Target, a bacterial septum formation-related domain-containing protein: MDNARMRKATPWVTLVLVLAALASACGDVRDENGTISRSGLLSVHDLRAGDCGFQPTDGEVEQIEVTPCDKEHDIEVMSVLSYDRGDEYDQASVEAFADQVCVEAFEEFVGLPYGESLHDVIKLTPNQESWYQEDLQDREVACLFVRANGEAAGSARGINE

Starting design, a minibinder of 63 residues: MPRPPRRYDPDSTPFGDAWAERLREARSGEELLELVEEMLFNMAVRALGRAERRARRRGRPRR

This is the structural model for those sequences.
């Protein structure tokens, strides 16, 4: 009974699996290990340390273009850290926290202090809306390494420039 | 799916603070001159890199 029913119902299960696979291929940039395995747009809230990609526009950033690290890229996420200095949004305090943790992350990642390196940093910080949205309550700072001298393939960790 | 953005302000960087401490610690005019030259070189490289990245960004497709 179940074998005959499963054979008759297999087209529905096959359709569901095909739709799931297509959704993964169209929208999901990560493989089963969580590594960026194809280029595409990723929500800034889903960035992880080690992700490679391309510099966002300034201002309000919803998504960032990511690519596998073995492809040419001009940014790499050095760290994502949670703000821990209070429950109320204070832009100046958040930016000061971000400056501190991203400079520390830069030195650890690059091998040189930020002021001595030719390369740069981008800070992605919560804004008031992301902070107070109940299903998000964003407290994260993403620290992005920025290649000053063009795109290159491979991780920039240890670049010592 | 519609998540609010994060903030990116390119004018909010620790670059000036990173160099201010080193410049204040200079013990001689020669050391100060060397630090200023290094600082200006790093500023120029970063400014050129930003201009190049901005030009590439305008040419890249976005979805």
């Amino acid at each position: 009974m179940d074998n005959a029913r499963m054979r008759k119902a297999t087209p529905w299960v096959t359709l569901v699996l095909v739709l799931a696979a297509l959704a993964s291929a169209c929208g999901d940039v990560r493989d089963e290990n969580g590594t960026i395995s194809r280029s595409g747009l990723l929500s800034v809230h889903d960035l992880r340390a080690g992700d490679c990609g391309f510099q966002p526009t300034d201002g309000e950033v919803e998504q960032i273009e990511v690519t596998p690290c073995d492809k040419e890229h001009d940014i790499e996420v050095m760290s994502v850290l949670s703000y821990d200095r209070g429950d109320e949004y204070d832009q100046a305090s958040v930016e000061a926290f971000a400056d501190q943790v991203c400079v520390e992350a830069f030195e650890e990642f690059v091998g040189l202090p930020y002021g001595e390196s030719l390369h740069d940093v981008i800070k992605l910080t919560p804004n008031q809306e992301s902070w107070y949205q109940e299903d998000l309550q964003d407290r994260e700072v993403a620290c992005l390494f920025v290649r000053a001298n063009g795109e290159a393939a491979g991780s920039a960790r240890g670049i010592n420039e | 799916m519609p998540r609010p953005p994060r903030r990116y302000d390119p004018d909010s960087t620790p670059f000036g603070d990173a160099w201010a401490e080193r410049l204040r610690e200079a013990r001689s005019g020669e050391e100060l001159l060397e630090l200023v030259e290094e600082m200006l070189f790093n500023m120029a490289v970063r400014a050129l890199g930003r201009a190049e990245r901005r030009a590439r960004r305008r040419g890249r497709p976005r979805r």

The site is rich in acidic residues. The binder's N-terminal loop and short strand run past target His45, Val61 and Thr125, its first helix begins beside target Tyr114, and its second helix extends from target Leu118 and Asp120 toward Gln55 and Asp74. All structures and binding effects described here are computed predictions, not measurements. Each round mutates the parent sequence, the best design so far, and is compared with it.

## Round 1: Arg53Tyr

Arg53Tyr, in the second helix, leaves predicted affinity about the same. The arginine hydrogen-bonds to target Gln55 and lies against Val146. Tyrosine still touches Gln55 but hydrogen-bonds to target Asp74, while binder Arg56 loses its salt bridge to that aspartate. These exchanges may cancel, and the parent stays.

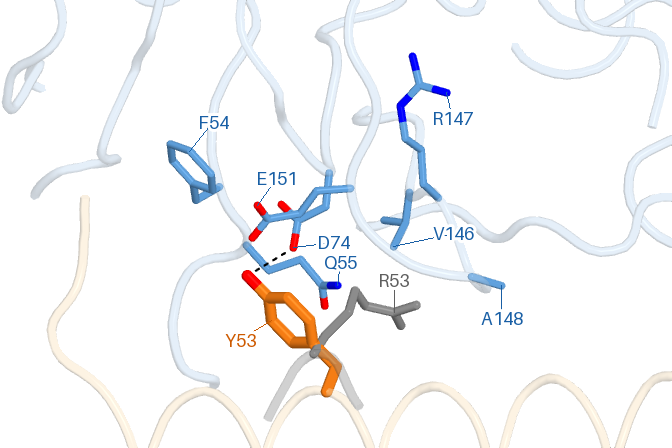
Arg53Tyr near target Gln55, Asp74 and Val146, with the old side chain gray, the new one orange and target residues blue. Only one of the repeated predictions is pictured each time, with dashes for its possible hydrogen bonds; only those that persist from model to model count as bonds in the text.

## Round 2: Tyr8Ile

With Tyr8Ile, in the short strand, the design is expected to be a weaker binder. Isoleucine keeps the backbone hydrogen bond to target Gly59 but loses the tyrosine's contacts with target Thr57, Ile122 and Leu124. A shorter, branched side chain probably cannot fill the space the ring occupies. The mutation is dropped.

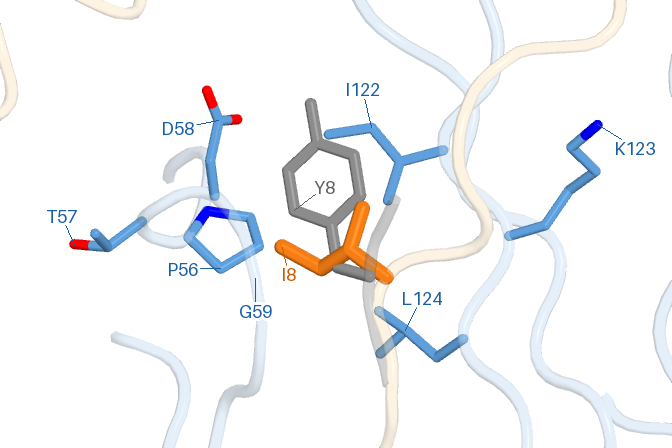
Tyr8Ile among target Pro56, Gly59, Ile122 and Leu124.

## Round 3: Thr13Lys and Ala18Gln

Thr13Lys and Ala18Gln together come out behind in the prediction. Loop position 13 only grazes the target with either side chain. In the first helix, Gln18 reaches target Val103 and hydrogen-bonds to the Gly115 backbone, where alanine makes only light contact. These added contacts do not explain the loss, and neither mutation is kept.

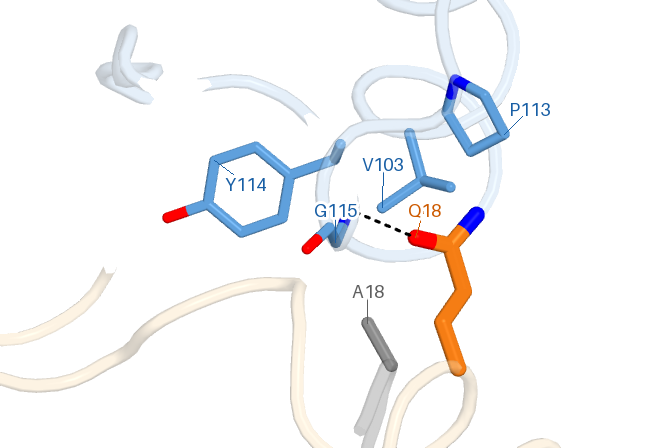
Ala18Gln beside target Val103, Tyr114 and Gly115.

## Round 4: Arg7Ser and Ser12Pro

Predicted affinity is far lower with Arg7Ser and Ser12Pro, and the binder cannot be placed reliably. In the parent, strand residue Arg7 forms a salt bridge with target Glu95 and pairs its backbone with Thr125, while loop residue Ser12 hydrogen-bonds to target Lys123. Serine cannot replace the charge, and proline lacks both a hydroxyl and a backbone NH. Either could be responsible, and both are discarded.

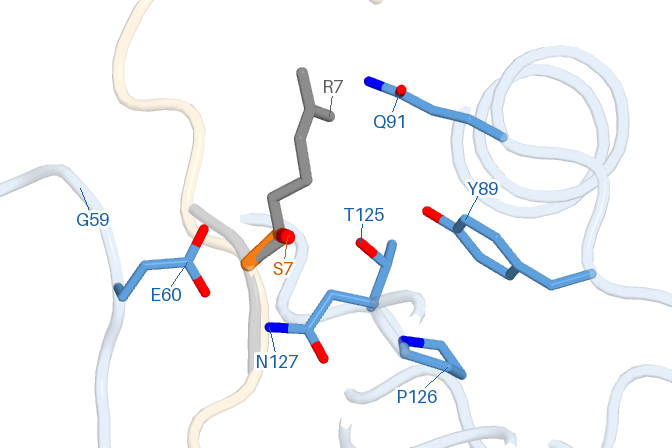
Arg7Ser near target Gln91, Thr125 and Asn127.

## Round 5: Tyr8Lys and Phe15Tyr

Tyr8Lys with Phe15Tyr lowers predicted affinity, again leaving the binding position uncertain. Lysine would bring a charge to the nonpolar surface of target Ile122 and Leu124. Phe15, which rests against target Tyr114 from the first helix, gains a hydroxyl. Round 2 makes the loss of Tyr8 a plausible cause, though the effects are not separated. The parent stands.

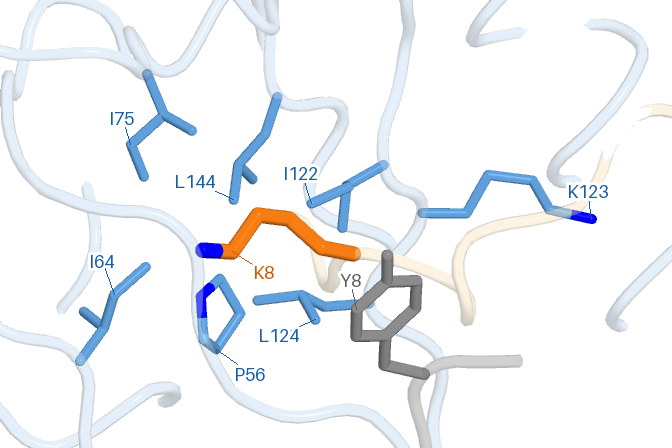
Tyr8Lys near target Pro56, Ile122 and Leu124, with the variant laid onto the parent's pose.

## Round 6: Arg46Lys

Arg46Lys, in the second helix, comes out ahead in the prediction. Both side chains hydrogen-bond to the backbone of target Tyr114, Ser117 and His119, and both touch Asp120. Lysine's compact ammonium group may fit this cluster of carbonyls better than a broad guanidinium, although the contact list here is unchanged. Nearby, binder Ala18 settles against target Tyr114, while binder Phe41 leaves target Leu118. This becomes the parent sequence.

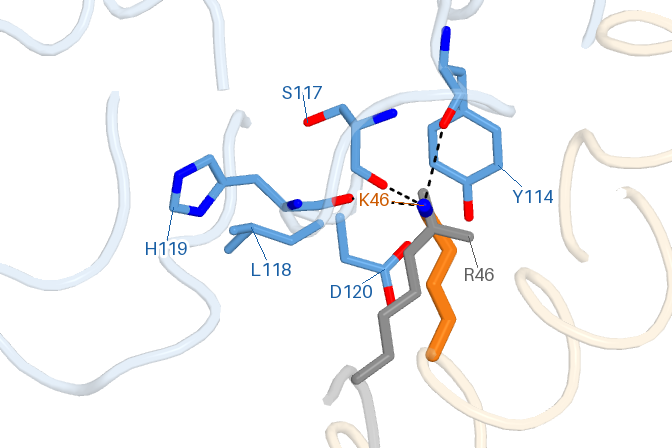
Arg46Lys beside target Tyr114, Ser117, His119 and Asp120.

## Round 7: Arg63Asp

Arg63Asp, at the C-terminus, has no clear effect on predicted affinity. The salt bridge to target Glu65 disappears, and aspartate finds no lasting partner. An exposed ion pair on a flexible tail is probably worth little. Arg63 is retained.

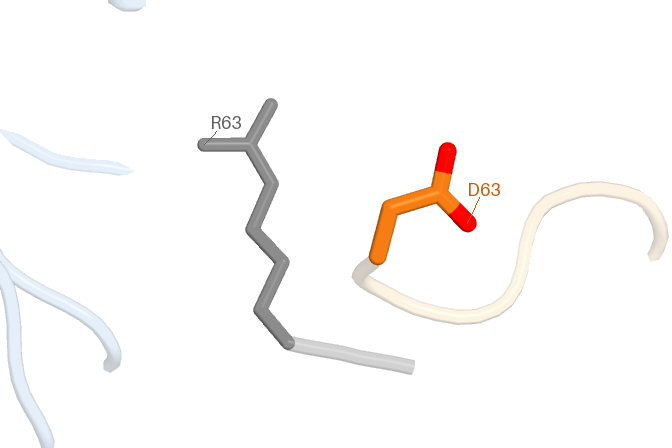
Arg63Asp, with the parent binder laid onto the new pose and no target residue close enough to draw.

## Round 8: Arg53Asn and Arg57Glu

Arg53Asn and Arg57Glu, a turn apart in the second helix, finish level with the parent in the prediction. Asn53 keeps the hydrogen bond to target Gln55 but gives up the salt bridge to Asp120 that Arg53 makes in this parent. Glu57 trades a hydrogen bond to target Gln55 for contact with Thr57. Neither positive charge seems essential, but the pair is not adopted.

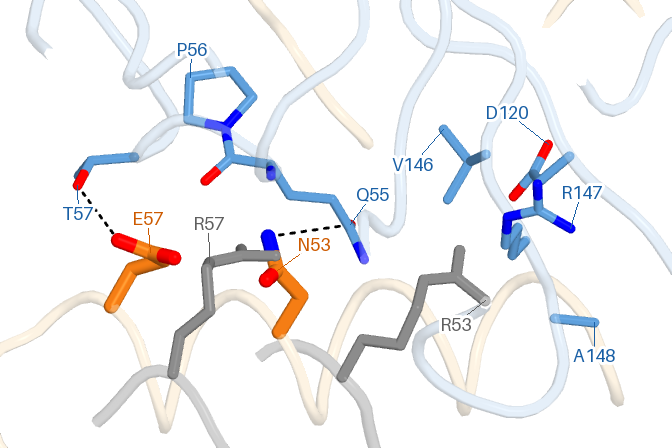
Arg53Asn and Arg57Glu near target Gln55, Thr57 and Asp120.

## Round 9: Arg3Gln

Predicted affinity holds steady with Arg3Gln, in the N-terminal loop. Glutamine still lies against target His45, and a hydrogen bond to target Ser43 replaces the salt bridge to Asp46. A neutral polar side chain apparently serves as well here. The parent is unchanged.

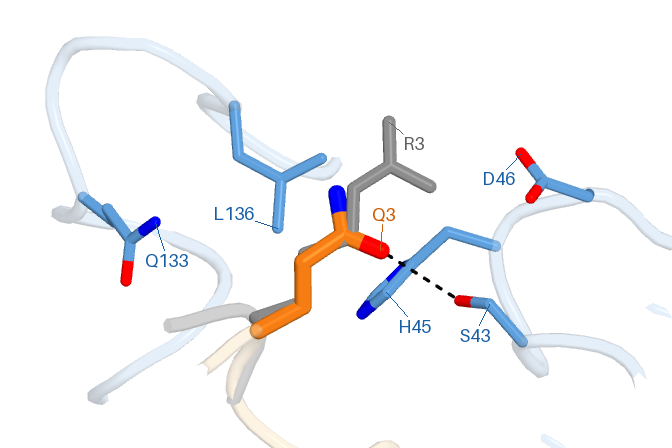
Arg3Gln beside target Ser43, His45 and Asp46.

## Round 10: Glu38Lys and Asn42Thr

With Glu38Lys and Asn42Thr, both in the second helix, the design is expected to bind about as well as before. Lys38 makes closer contact with target Glu116 than the glutamate does, without forming a salt bridge. Thr42 keeps asparagine's hydrogen bond to the target Gly115 backbone but loses the one to Ser117. Small effects may offset each other, and neither mutation goes forward.

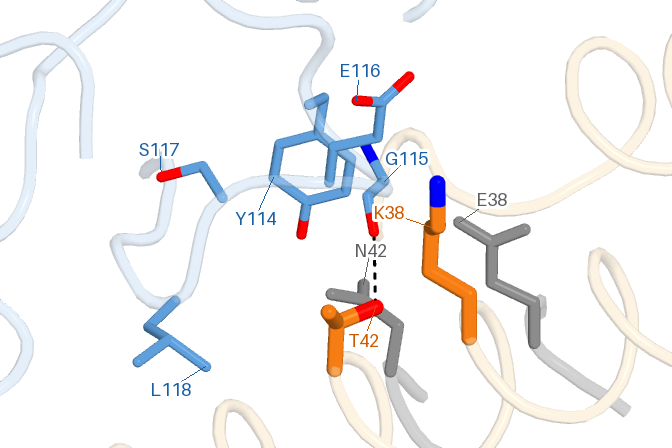
Asn42Thr and Glu38Lys along target Gly115, Glu116 and Ser117.

## Round 11: Arg50Gln and Arg60Asp

Arg50Gln with Arg60Asp makes little difference to predicted affinity. Position 50, in the second helix, loses its salt bridge to target Asp120, and position 60, in the tail, loses its bridge to target Glu151. Neither replacement holds a steady contact. Water probably competes well for such surface charges, limiting their value. The parent remains.

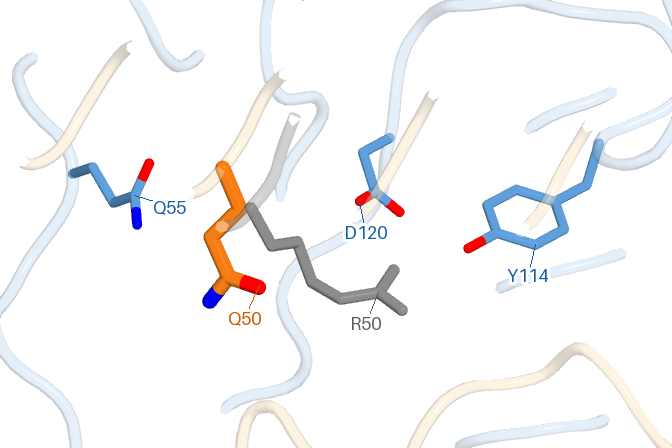
Arg50Gln near target Gln55, Tyr114 and Asp120.

## Round 12: Arg3Gln and Pro14Asp

Predicted affinity decreases when Arg3Gln is combined with Pro14Asp. Gln3 behaves as in round 9, where it is neutral on the same parent, which points to position 14. Just before the first helix, Pro14 nestles against target Asp99, Val103, Tyr114 and Val121, whereas aspartate only brushes Asp99. A carboxylate is likely a poor match for a largely nonpolar patch with an acidic edge. The pair is set aside.

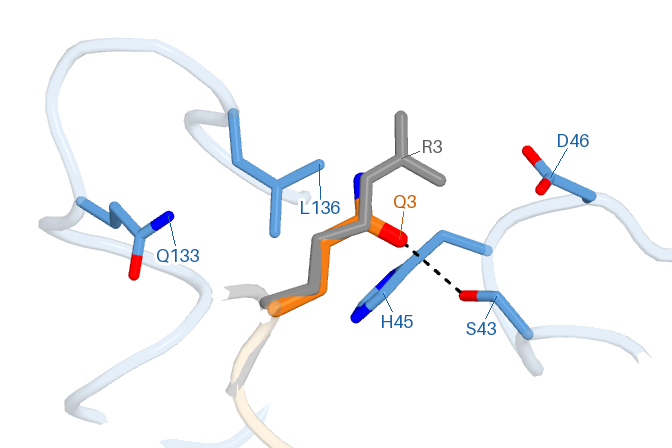
Arg3Gln near target Ser43, His45 and Asp46.

## Round 13: Ala18Gly

Ala18Gly is expected to give a weaker binder. Alanine's methyl group touches target Tyr114, and glycine leaves no steady contact. Glycine also tends to loosen helices, so the cost may lie in both packing and shape. Ala18 stays.

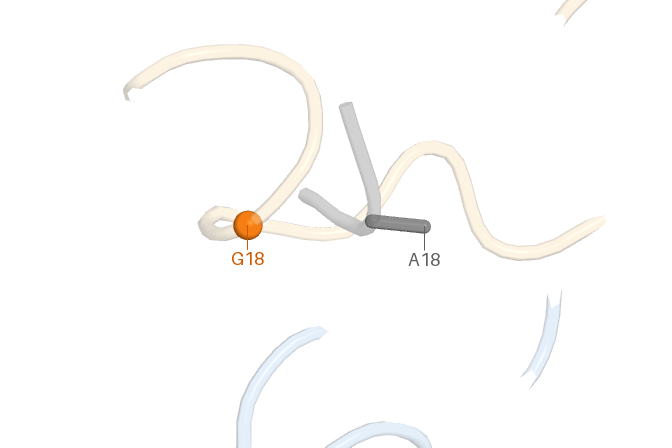
Ala18Gly, with the parent binder laid onto the new pose and no target residue near enough to show.

## Round 14: Asn42Ile

With Asn42Ile, predicted affinity increases. Asparagine hydrogen-bonds to the backbone of target Gly115 and Ser117; isoleucine instead lies across Gly115, Glu116 and Leu118. Binder Val45 also regains contact with target Leu118, and binder Trp19 its hydrogen bond to target Gly115. Covering this loop with nonpolar surface seems worth more than the lost hydrogen bonds, consistent with the lack of gain when the smaller, polar threonine is present in round 10. Ile42 joins the parent sequence.

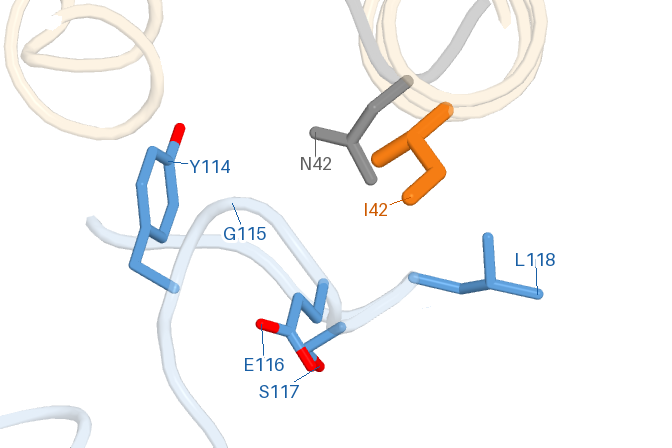
Asn42Ile against target Gly115, Glu116, Ser117 and Leu118.

## Round 15: Arg57Lys

Arg57Lys neither raises nor lowers predicted affinity appreciably. In this parent the arginine only skims target Gln55, Pro56 and Thr57, while lysine hydrogen-bonds to the Gln55 backbone. As round 8 also suggests, this position seems tolerant. Arg57 is kept.

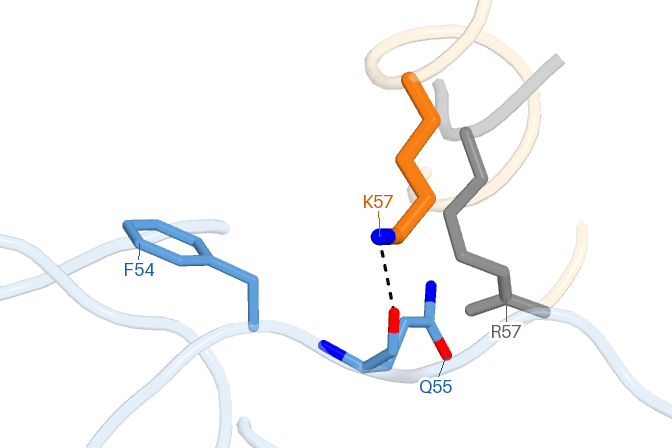
Arg57Lys near target Phe54 and Gln55, with the parent binder laid onto the new pose.

## Round 16: Arg6Val

Arg6Val, just before the strand, comes out about even in the prediction. Arginine forms salt bridges with target Asp138 and Glu140 and hydrogen-bonds to Val44 and His45. Valine loses these bonds but keeps the backbone pairing with target Val61 and sits against Val44, Val61 and Leu124. The polar network may barely repay the cost of removing water from the arginine, letting a small hydrophobic residue do as well. The parent keeps Arg6.

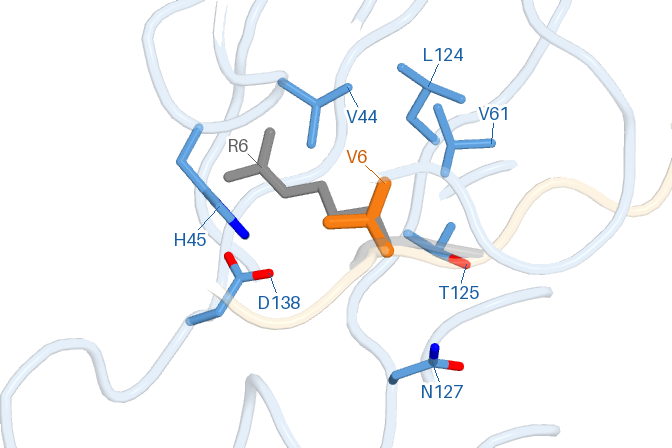
Arg6Val among target Val44, Val61, Leu124 and Asp138.

## Round 17: Met43Tyr and Arg53Asn

Predicted affinity is higher with Met43Tyr and Arg53Asn, both in the second helix. Position 43 has no steady target contact before or after. Asn53 gives up the salt bridge to target Asp120, keeps the hydrogen bond to Gln55, touches Asp74 and adds a hydrogen bond to the Arg147 backbone. Binder Arg50 also closes in on target Gln55.

The shorter side chain may let the helix sit closer. However, Asn53 brings no gain alongside Glu57 in round 8, and Tyr43 could act through the binder's own fold, so neither can be credited alone. Both enter the parent sequence.

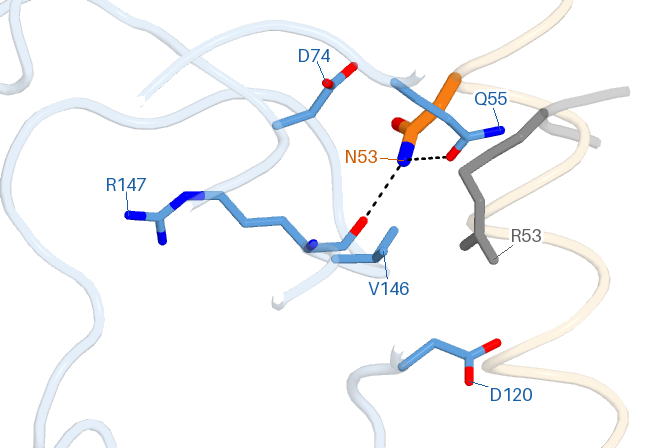
Arg53Asn beside target Gln55, Asp74 and Arg147.

## Round 18: Lys46Tyr and Asn53Lys

Lys46Tyr with Asn53Lys falls far behind in the prediction, and no dependable binding arrangement emerges. Tyrosine puts a bulky, neutral ring where Lys46 engages the backbone of target Tyr114, Ser117 and His119. Lys53 replaces the amide that bonds to target Gln55 and Arg147. Since position 53 accommodates arginine, tyrosine and asparagine, position 46 is the likelier cause, though it is not isolated. Both mutations are rejected.

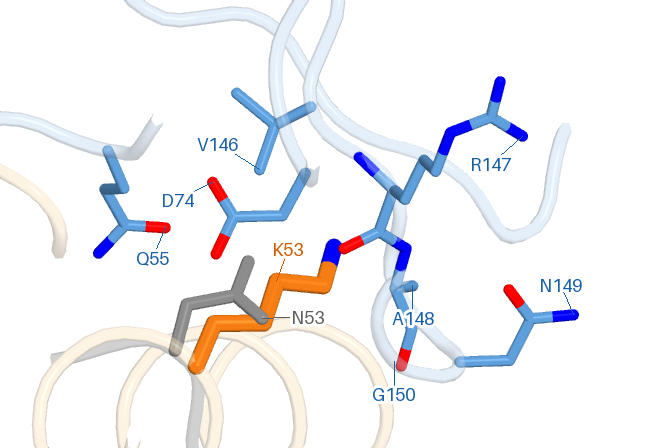
Asn53Lys near target Gln55, Asp74 and Arg147, with the variant laid onto the parent's pose.

## Round 19: Arg22Gln

Predicted affinity is essentially unchanged by Arg22Gln, in the first helix. Arginine only grazes target Glu116 in this parent, and glutamine makes no lasting contact, so there is probably little to lose. The mutation is not carried forward.

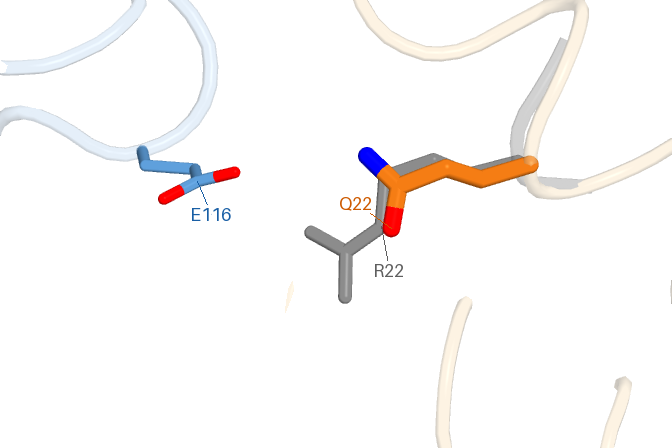
Arg22Gln near target Glu116.

## The resulting design

The best design is that of round 17, carrying Asn42Ile, Met43Tyr, Arg46Lys and Arg53Asn. Its predicted affinity is far higher than that of the starting design, and its interface is modelled with confidence.

Final sequence: MPRPPRRYDPDSTPFGDAWAERLREARSGEELLELVEEMLFIYAVKALGRAENRARRRGRPRR

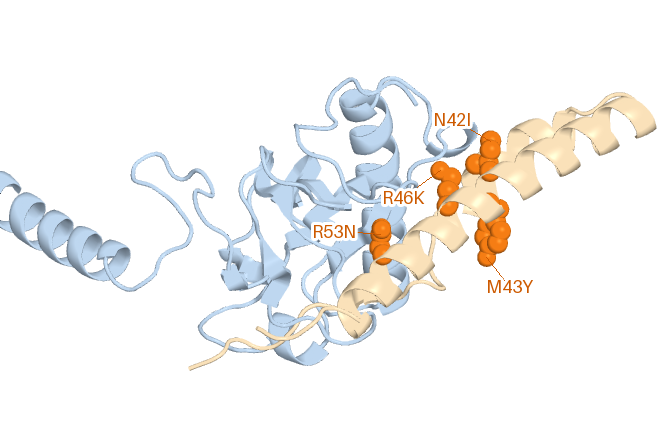
The whole final complex, with the target pale blue, the binder pale orange and the side chains that differ from the start as orange spheres.

## What this target wants

The predictions favor a binder whose N-terminal segment pairs its backbone with target Gly59, Val61 and Thr125, with an aromatic residue at position 8 reaching target Ile122 and Leu124. Around target Tyr114, they favor the compact nonpolar residues Pro14 and Ala18. Binder Arg7 and Ser12 are best preserved, although they are tested only together.

In the second helix, the preferred choices are lysine at 46 for the backbone carbonyls of target Tyr114, Ser117 and His119, and a hydrophobic residue at 42 over target Gly115 and Glu116. Asparagine at 53, facing target Gln55, is favored in combination with Tyr43.

Despite the acidic site, many of the binder's arginines appear replaceable, including those at 3, 6, 22, 50, 57, 60 and 63, though not necessarily all at once. The predictions argue against a smaller side chain at 8, an acid at 14 and glycine at 18, and, less certainly, against proline at 12 or a bulky neutral ring at 46.